Nanobody design against Campylobacterales TsaE

A phenylalanine on a strand of the target, met by side chains from both the framework and CDR2 of the starting nanobody, marks this site. The target is the tRNA threonylcarbamoyladenosine biosynthesis protein TsaE from Campylobacterales. Every structure and binding outcome here is predicted rather than measured.

Target sequence: MVKKFKVTKQVIPKAISEILAIINSSNGIILLEGDLASGKTTFVKEFVKYFGVEDDVTSPTFSIQHIYGTFIYHYDIYQKSVDEFIHLGLFDMLSEPGYHLIEWANQELAKLLKLYGFKFYHLKITAPEDSYRIYQVSDEWQH

Starting nanobody: DVQLVESGGGLVQPGGSLRLSCAASESIANSPALAWYRQGPGEQRELVAVILFGDVKFYADSVKGRFTISRDNAKNMVYLLMSNLRPEDTAVYYCNRPGEGPWGQGTQVTVSS

Modelled complex:
């Protein structure tokens, strides 16, 4: 399935609520795709804020993951290959209950997750104009 | 608007137990998340516990092992069972759907000897 949301800052919480209903599970993997400055990290910040978690969100560029509120896991795979993340225990981490938000995800990661039986969602963020974003949510990696 | 009304607060001694209740004006069966929050004197409101789809539960580190969130969809109720209470648990407790407003009046819990 594929679902699109037109979002401004004010309606991001409603989009998150709908994404949570689509996931309909305590263990959700969200692969974030978007160009630089598209709003991937903003989505993570708003996701954490949605639950009322006060932790400061920063991209985990030099670490494996950042954890917010004990159940929100944040990853940035930009600096390492998918194989390197697997050797660091990525699949064990992704098995923990909660929501796993992976910045800089790519088709290689999506194929491996599918191969190993992990269900994931692809969130593609585009900015047709400066005033809004499009969130496209699907249950498989969309080109 | 969905209204969530908190009750069950009170004065309790350290080590004591209390059960908070939250009554919803509409069905909560399809809510993706239901949560308890608290706000101590001079502090910001913080997440205490959340219950998600499949009744998966997550807790703040400060209450893990002492508090239990639950819900009864047939009665449109959310509960917070608090045990081994400490003075630091003193706060106004609120029930809400994450990302949704408005906030109710809350219920005061005071832990004092």
């Amino acid at each position: 399935m594929v679902k699109k949301f037109k979002v401004t800052k004010q309606v991001i919480p409603k989009a998150i609520s709908e994404i949570l209903a689509i996931i309909n599970s305590s263990n959700g993997i969200i692969l974030l795709e978007g160009d630089l400055a598209s709003g991937k990290t903003t989505f993570v910040k708003e996701f954490v804020k949605y639950f009322g978690v006060e932790d400061d969100v920063t991209s985990p560029t030099f670490s494996i993951q950042h954890i917010y509120g004990t159940f929100i896991y944040h990853y940035d795979i930009y600096q390492k290959s998918v194989d390197e993340f697997i050797h660091l225990g990525l699949f064990d981490m992704l098995s923990e209950p909660g929501y796993h938000l992976i910045e800089w995800a790519n088709q290689e990661l999506a194929k491996l997750l599918k191969l190993y039986g992990f269900k994931f969602y692809h969130l593609k963020i585009t900015a047709p104009e400066d005033s809004y974003r499009i969130y496209q949510v699907s249950d498989e990696w969309q080109h | 608007d969905v209204q969530l009304v908190e009750s069950g607060g009170g004065l309790v001694q350290p080590g004591g137990s209390l059960r908070l209740s939250c009554a919803a004006s509409e069905s909560i069966a399809n809510s993706p998340a239901l949560a308890w929050y608290r706000q101590g004197p001079g502090e910001q409101r913080e997440l205490v516990a959340v219950i998600l789809f499949g009744d998966v539960k997550f807790y703040a580190d400060s209450v893990k092992g002492r508090f239990t969130i639950s819900r009864d969809n047939a009665k449109n109720m959310v509960y917070l069972l608090m045990s081994n209470l400490r003075p630091e648990d003193t706060a106004v407790y609120y029930c809400n759907r994450p990302g949704e407003g408005p906030w109710g009046q809350g219920t005061q819990v005071t832990v004092s000897s």

Numbering runs sequentially along each chain and follows no antibody scheme. The strand phenylalanine is target Phe71, and binder Leu47, Val50 and Phe58 gather around it. Nearby, target Tyr50 and Phe51 end one helix, Leu20 and Ala21 lie on another, and Asn24 to Ser26 belong to a loop. Each round makes swaps in the parent sequence, meaning the best binder so far.

Round 1 tries Val56Gln/Tyr59Arg/Gly99Asp and brings a large predicted loss. In the parent sequence, CDR2 residue Val56 rests on target Ser26, while the backbones of binder Tyr59 and of Gly99 in CDR3 hydrogen-bond to target Thr70 and Tyr50, respectively. The variant cannot be placed reliably on the target. Added charge or lost glycine flexibility could contribute, but the swaps cannot be judged separately.

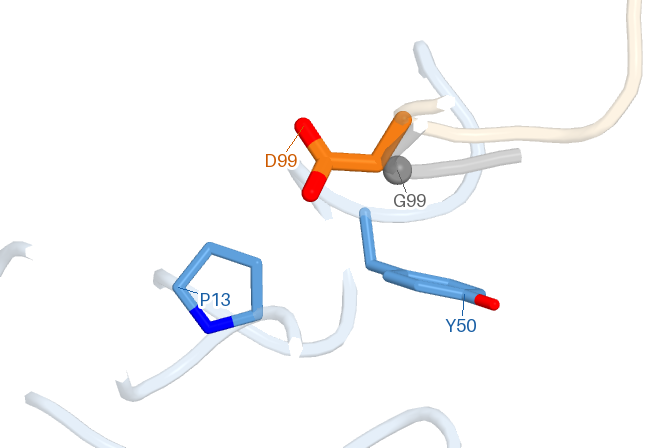
Gly99Asp near target Pro13 and Tyr50, with the old side chain in gray, the new one in orange and target residues in blue. These views use one predicted model apiece and draw its polar contacts as dashes; the text counts only contacts that most of the models share.

In round 2, Gly54Glu leaves predicted binding about the same. Neither residue makes a lasting target contact from this CDR2 position, so the new charge probably stays in solvent. Binder Leu52 picks up target Ser26 while binder Phe53 lets go of target Ala21. The swap is not kept.

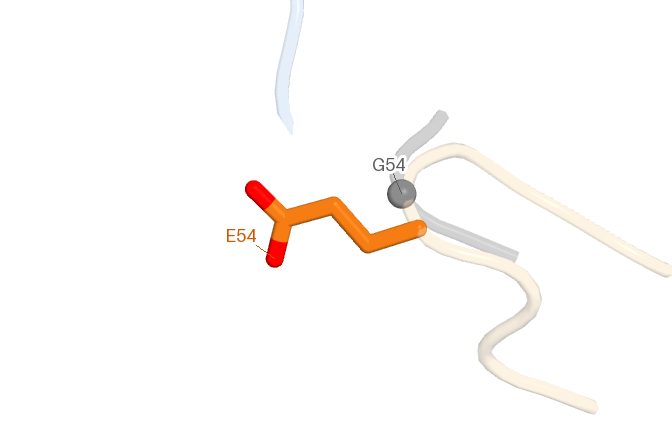
Gly54Glu, with no target residue near enough to be drawn.

Phe53Met, in round 3, gives a predicted gain. The CDR2 phenylalanine leans on target Ala21, whereas methionine lies against Asn24 and Ser25 in the target loop. A flexible side chain may follow that loop better than a rigid ring does. Binder Leu52 also reaches target Ser26, although binder Phe58 loses target Gly98 and binder Tyr59 loses its hydrogen bond. Met53 enters the parent sequence.

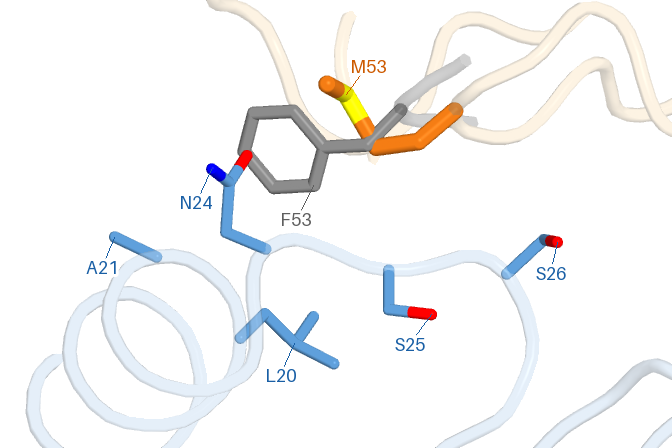
Phe53Met beside target Leu20, Ala21, Asn24, Ser25 and Ser26.

Round 4 makes Pro98Met, and the predicted loss is large. The CDR3 proline sits against target Tyr50 and Phe51 and hydrogen-bonds to that tyrosine through its backbone. With methionine, no dependable binding arrangement emerges. Proline probably supplies both a compact surface for the aromatic rings and a backbone restraint that methionine lacks.

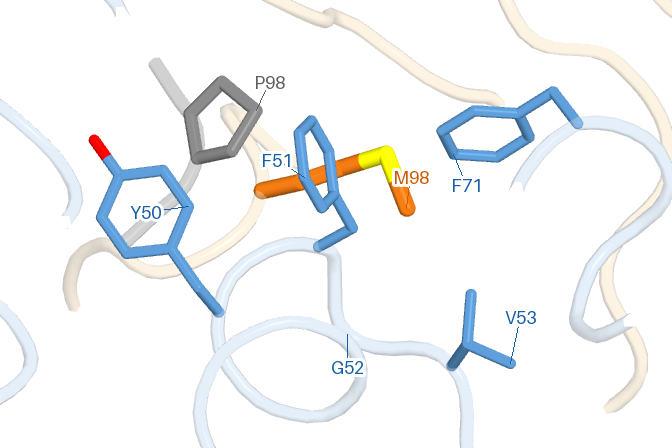
Pro98Met with target Tyr50, Phe51, Gly52, Val53 and Phe71.

Val50Ile makes little predicted difference in round 5. Valine at this CDR2 position touches target Phe71, and the longer isoleucine reaches target Phe51 as well. Binder Met53 gains a backbone hydrogen bond to target Ser26, but binder Pro32 loses its contact with target Leu20. These changes may offset each other, and the parent sequence keeps valine.

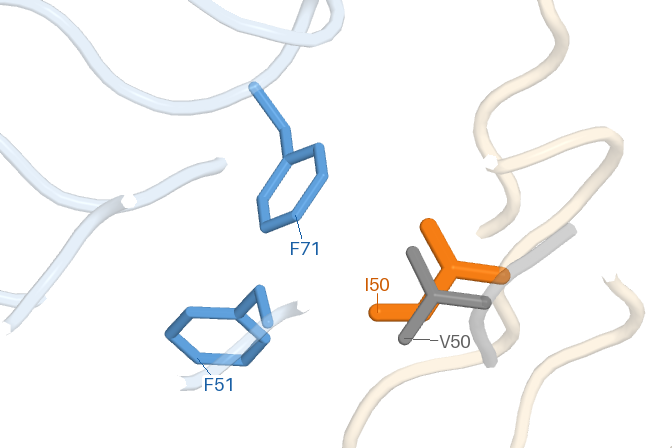
Val50Ile next to target Phe51 and Phe71.

Round 6 tests Leu52Phe, with a predicted loss. The CDR2 leucine contacts target Ser26 and Tyr99. Phenylalanine keeps both and adds target Phe51, and backbone hydrogen bonds form from binder Leu47 and Tyr59 to target Gly52 and Thr70. However, binder Tyr37 loses its hydrogen bond to the target Phe51 backbone, and binder Pro32 and Met53 part from target Leu20 and Asn24. The bulkier ring seems to shift the binder at its neighbours' expense.

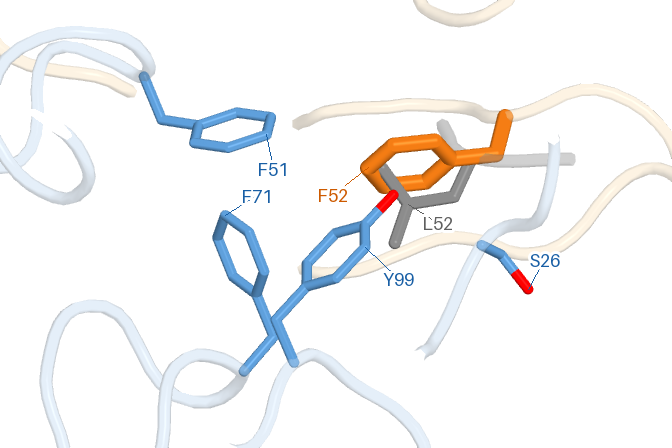
Leu52Phe among target Ser26, Phe51, Phe71 and Tyr99.

With Val50Glu, round 7 produces a large predicted loss. Valine lies against the ring of target Phe71, and the glutamate variant finds no settled position on the target. The likely cause is the cost of burying a carboxylate against an aromatic surface, where nonpolar valine and isoleucine are both accepted.

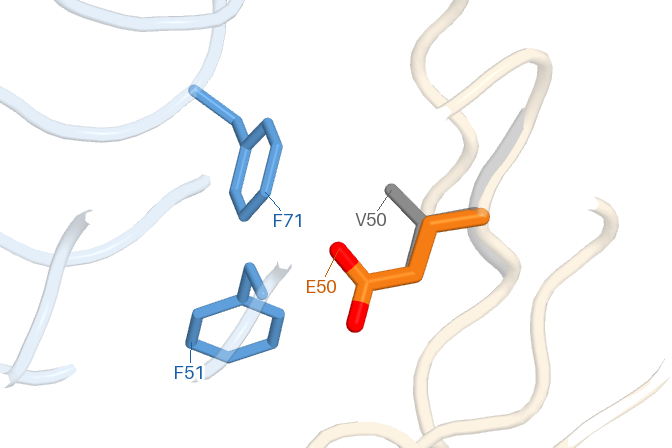
Val50Glu laid onto the parent's pose, with target Phe51 and Phe71.

Round 8 introduces Pro32Ile for a predicted gain. Proline in CDR1 touches only target Leu20, while isoleucine covers both Leu20 and Ala21 on that helix. No other contact changes, which suggests that the benefit comes from broader hydrophobic contact. The parent sequence now carries Ile32 and Met53.

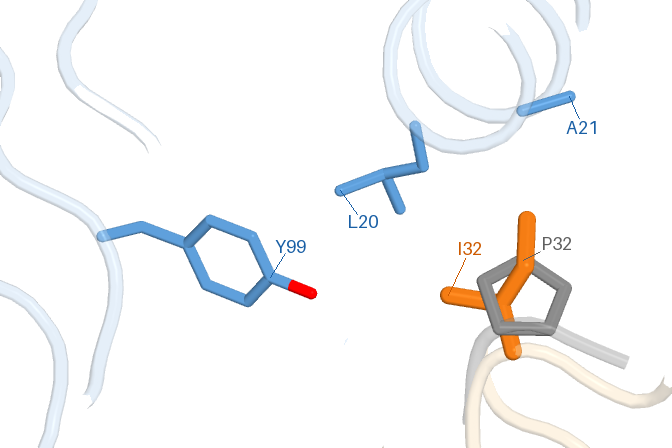
Pro32Ile with target Leu20, Ala21 and Tyr99.

Ile32Val/Met53Asn/Phe58Tyr follows in round 9 and incurs a large predicted loss. Valine keeps target Leu20 and Ala21 and adds Ser17. Asparagine only grazes target Asn24 and Ser25, without methionine's backbone hydrogen bond to Ser26. Tyrosine stays on target Phe71 but trades Pro97 for Gly98, hydrogen-bonding to its backbone, and binder Leu52 loses target Tyr99. A looser fit along the Asn24 to Ser26 loop is a plausible cause, though no swap is isolated.

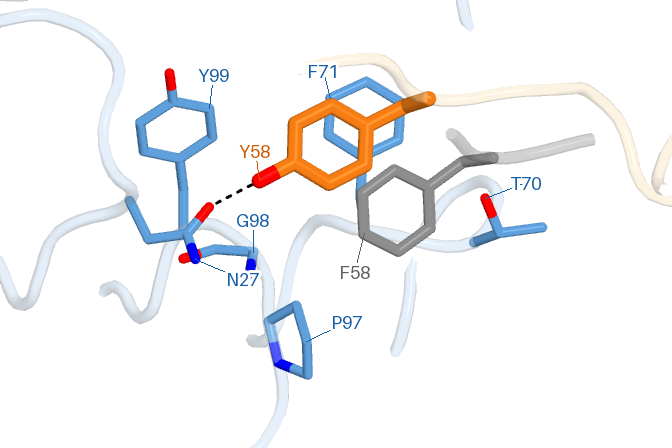
Phe58Tyr near target Thr70, Phe71, Pro97, Gly98 and Tyr99.

In round 10, Val56Gly is predicted to be roughly neutral. Removing the side chain leaves only a faint contact with target Ser26, but binder Phe58 now meets that serine and binder Leu52 reaches target Phe51. The neighbours appear to compensate for the missing valine. The parent sequence stays as it is.

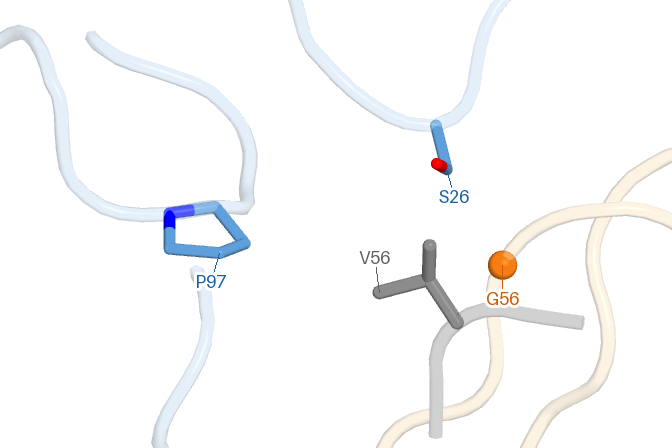
Val56Gly beside target Ser26 and Pro97.

Round 11 combines Ala29Val/Val50Ile/Val56Gly and yields a predicted gain. Binder position 29 has no persistent target contact before or after. Ile50 adds target Phe51 to valine's contact with Phe71, and Gly56 again only brushes target Ser26. Binder Leu52 now meets both target phenylalanines, and binder Tyr37 touches target Gly52. Val50Ile and Val56Gly are each neutral alone in earlier rounds, and Ala29Val has no separate test, so the credit goes to the combination, perhaps for seating CDR2 more closely on the rings. All three join the parent sequence.

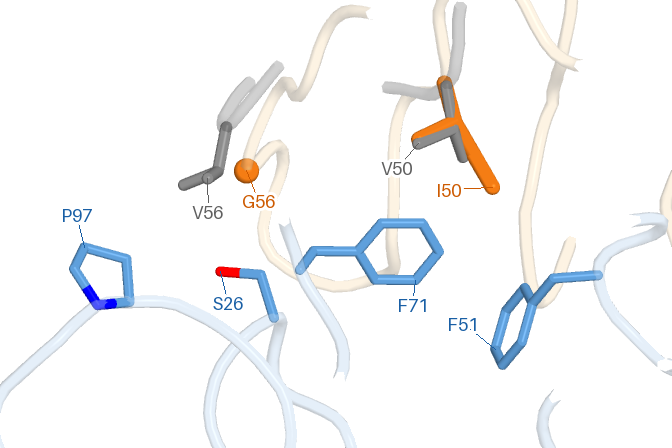
Val50Ile and Val56Gly with target Ser26, Phe51, Phe71 and Pro97.

Round 12 applies Ile32Pro/Met53Phe/Gly56Val, restoring three starting residues at a large predicted loss. Ile32 spans target Leu20, Ala21 and Tyr50 in the parent sequence, and proline holds none of them. Phenylalanine lies along target Asn24 to Ser26 but lacks methionine's backbone hydrogen bond, while valine returns to target Ser26. Binder Leu52 loses target Phe51 and Tyr99, and binder Phe58 loses target Gly98. The result agrees with rounds 3 and 8, although each swap's share is unknown.

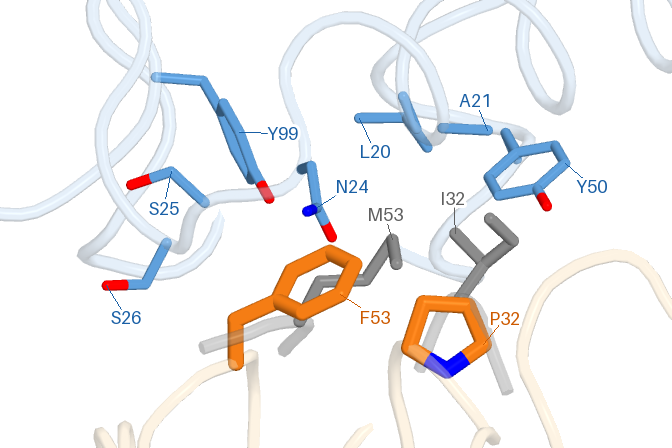
Met53Phe and Ile32Pro with target Leu20, Ala21, Asn24 to Ser26, Tyr50 and Tyr99.

For Ile32Val/Leu52Phe/Gly54Ala in round 13, the prediction is a large loss. In the parent sequence, Ile32 bridges the two target helices, Leu52 nestles among target Ser26, Phe51, Phe71 and Tyr99, and Gly54 skims that serine. The variant gives no trustworthy complex, so its contacts cannot explain the result. Leu52Phe is a suspect given round 6, but the other swaps may contribute.

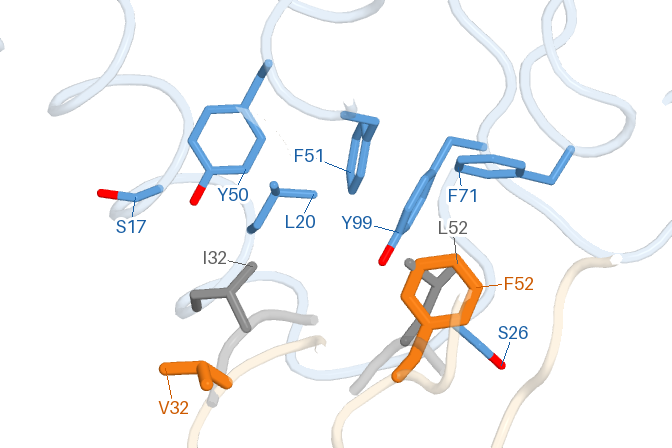
Leu52Phe and Ile32Val laid onto the parent's pose, with target Leu20, Ser26, Tyr50, Phe51, Phe71 and Tyr99.

Leu52Arg, the swap in round 14, causes a large predicted loss. Leucine's surroundings on the target are mostly aromatic, formed by Phe51, Phe71 and Tyr99, and with arginine the binder's placement becomes uncertain. A long, charged side chain probably finds too little room and too few polar partners there.

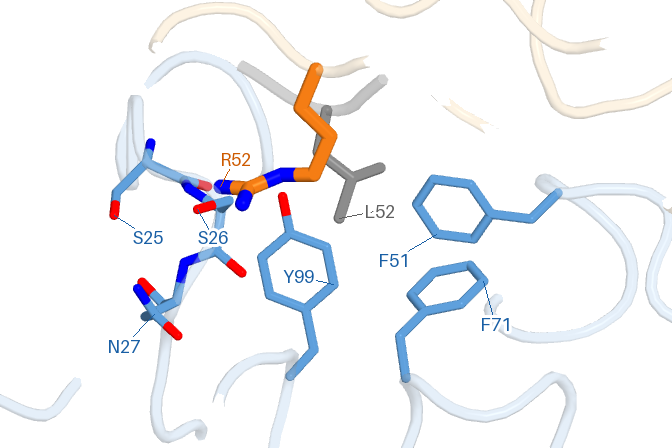
Leu52Arg laid onto the parent's pose, with target Ser25 to Asn27, Phe51, Phe71 and Tyr99.

Round 15 makes Ile32Thr/Leu52Tyr/Phe58Leu, and a large predicted loss follows. The swaps alter the binder's contact with the helices, its leucine among the aromatic rings, and the phenylalanine that covers target Phe71, Pro97 and Gly98. No convincing complex is modelled. Polarity at binder position 32, bulk at 52 and the missing ring at 58 are all possible causes.

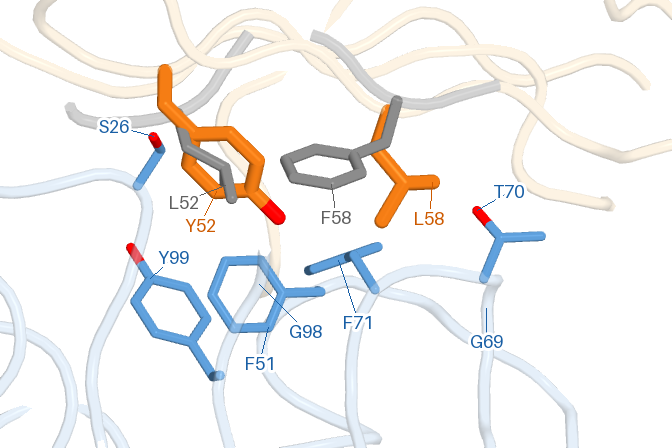
Leu52Tyr and Phe58Leu laid onto the parent's pose, with target Ser26, Phe51, Phe71, Gly98 and Tyr99.

In round 16, Phe58Val/Tyr59Gln/Pro98Ala also brings a large predicted loss. The parent sequence has Phe58 across target Phe71, Pro97 and Gly98, the Tyr59 backbone bonded to target Thr70, and Pro98 engaging target Tyr50 and Phe51. The variant has no well-defined position on the target. Smaller side chains may strip away packing in both CDR2 and CDR3, but their effects cannot be separated.

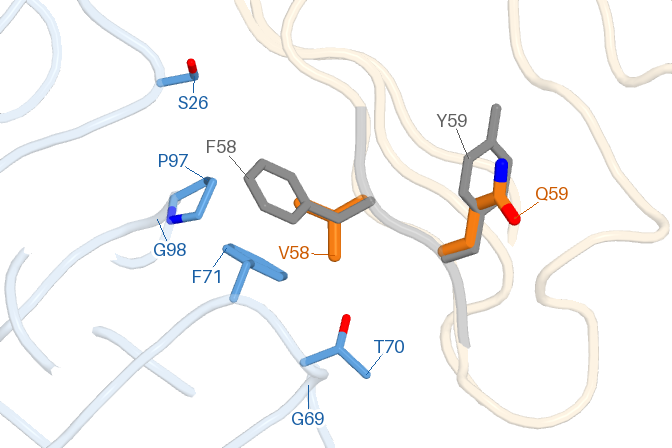
Phe58Val and Tyr59Gln laid onto the parent's pose, with target Ser26, Thr70, Phe71, Pro97 and Gly98.

The best design overall comes from round 11. It carries Ala29Val/Pro32Ile/Val50Ile/Phe53Met/Val56Gly, shows a large predicted gain over the start, and has a confidently modelled interface.

Final nanobody: DVQLVESGGGLVQPGGSLRLSCAASESIVNSIALAWYRQGPGEQRELVAIILMGDGKFYADSVKGRFTISRDNAKNMVYLLMSNLRPEDTAVYYCNRPGEGPWGQGTQVTVSS

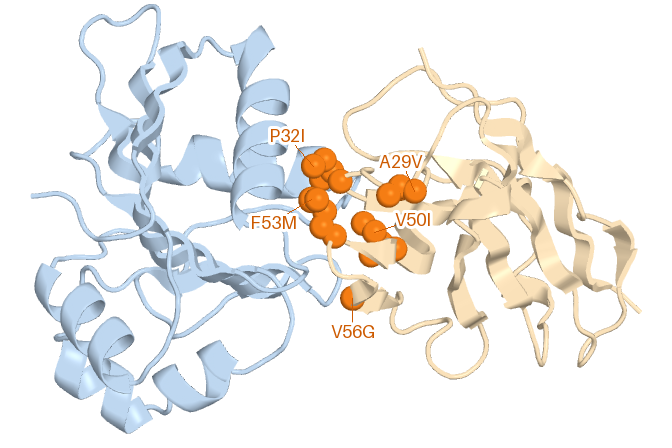
The whole final complex, with the target in pale blue, the binder in pale orange and side chains that differ from the start as orange spheres.

The predictions favor a binder that covers target Phe51, Phe71 and Tyr99 with nonpolar side chains of suitable size. Binder Leu47, Ile50, Leu52 and Phe58 do this work, with valine also accepted at 50 and leucine preferred to phenylalanine at 52. Beside that core, they favor isoleucine at binder position 32 against target Leu20, Ala21 and Tyr50, and methionine at 53 along the target's Asn24 to Ser26 loop. Glycine at binder position 56 is tolerated alone and accompanies a predicted gain only together with Val29 and Ile50.

The modelled hydrogen bonds rely heavily on backbone atoms. Binder Tyr37 bonds to the backbone of target Phe51, the backbones of binder Met53 and Tyr59 to target Ser26 and Thr70, and those of binder Pro98 and Gly99 to target Tyr50. The predictions support keeping binder Pro98, while the case for Phe58, Tyr59 and Gly99 is less certain because they change only alongside other swaps. The clearest things to avoid are glutamate at binder position 50, arginine or an aromatic ring at 52, and a flexible methionine in place of the CDR3 proline.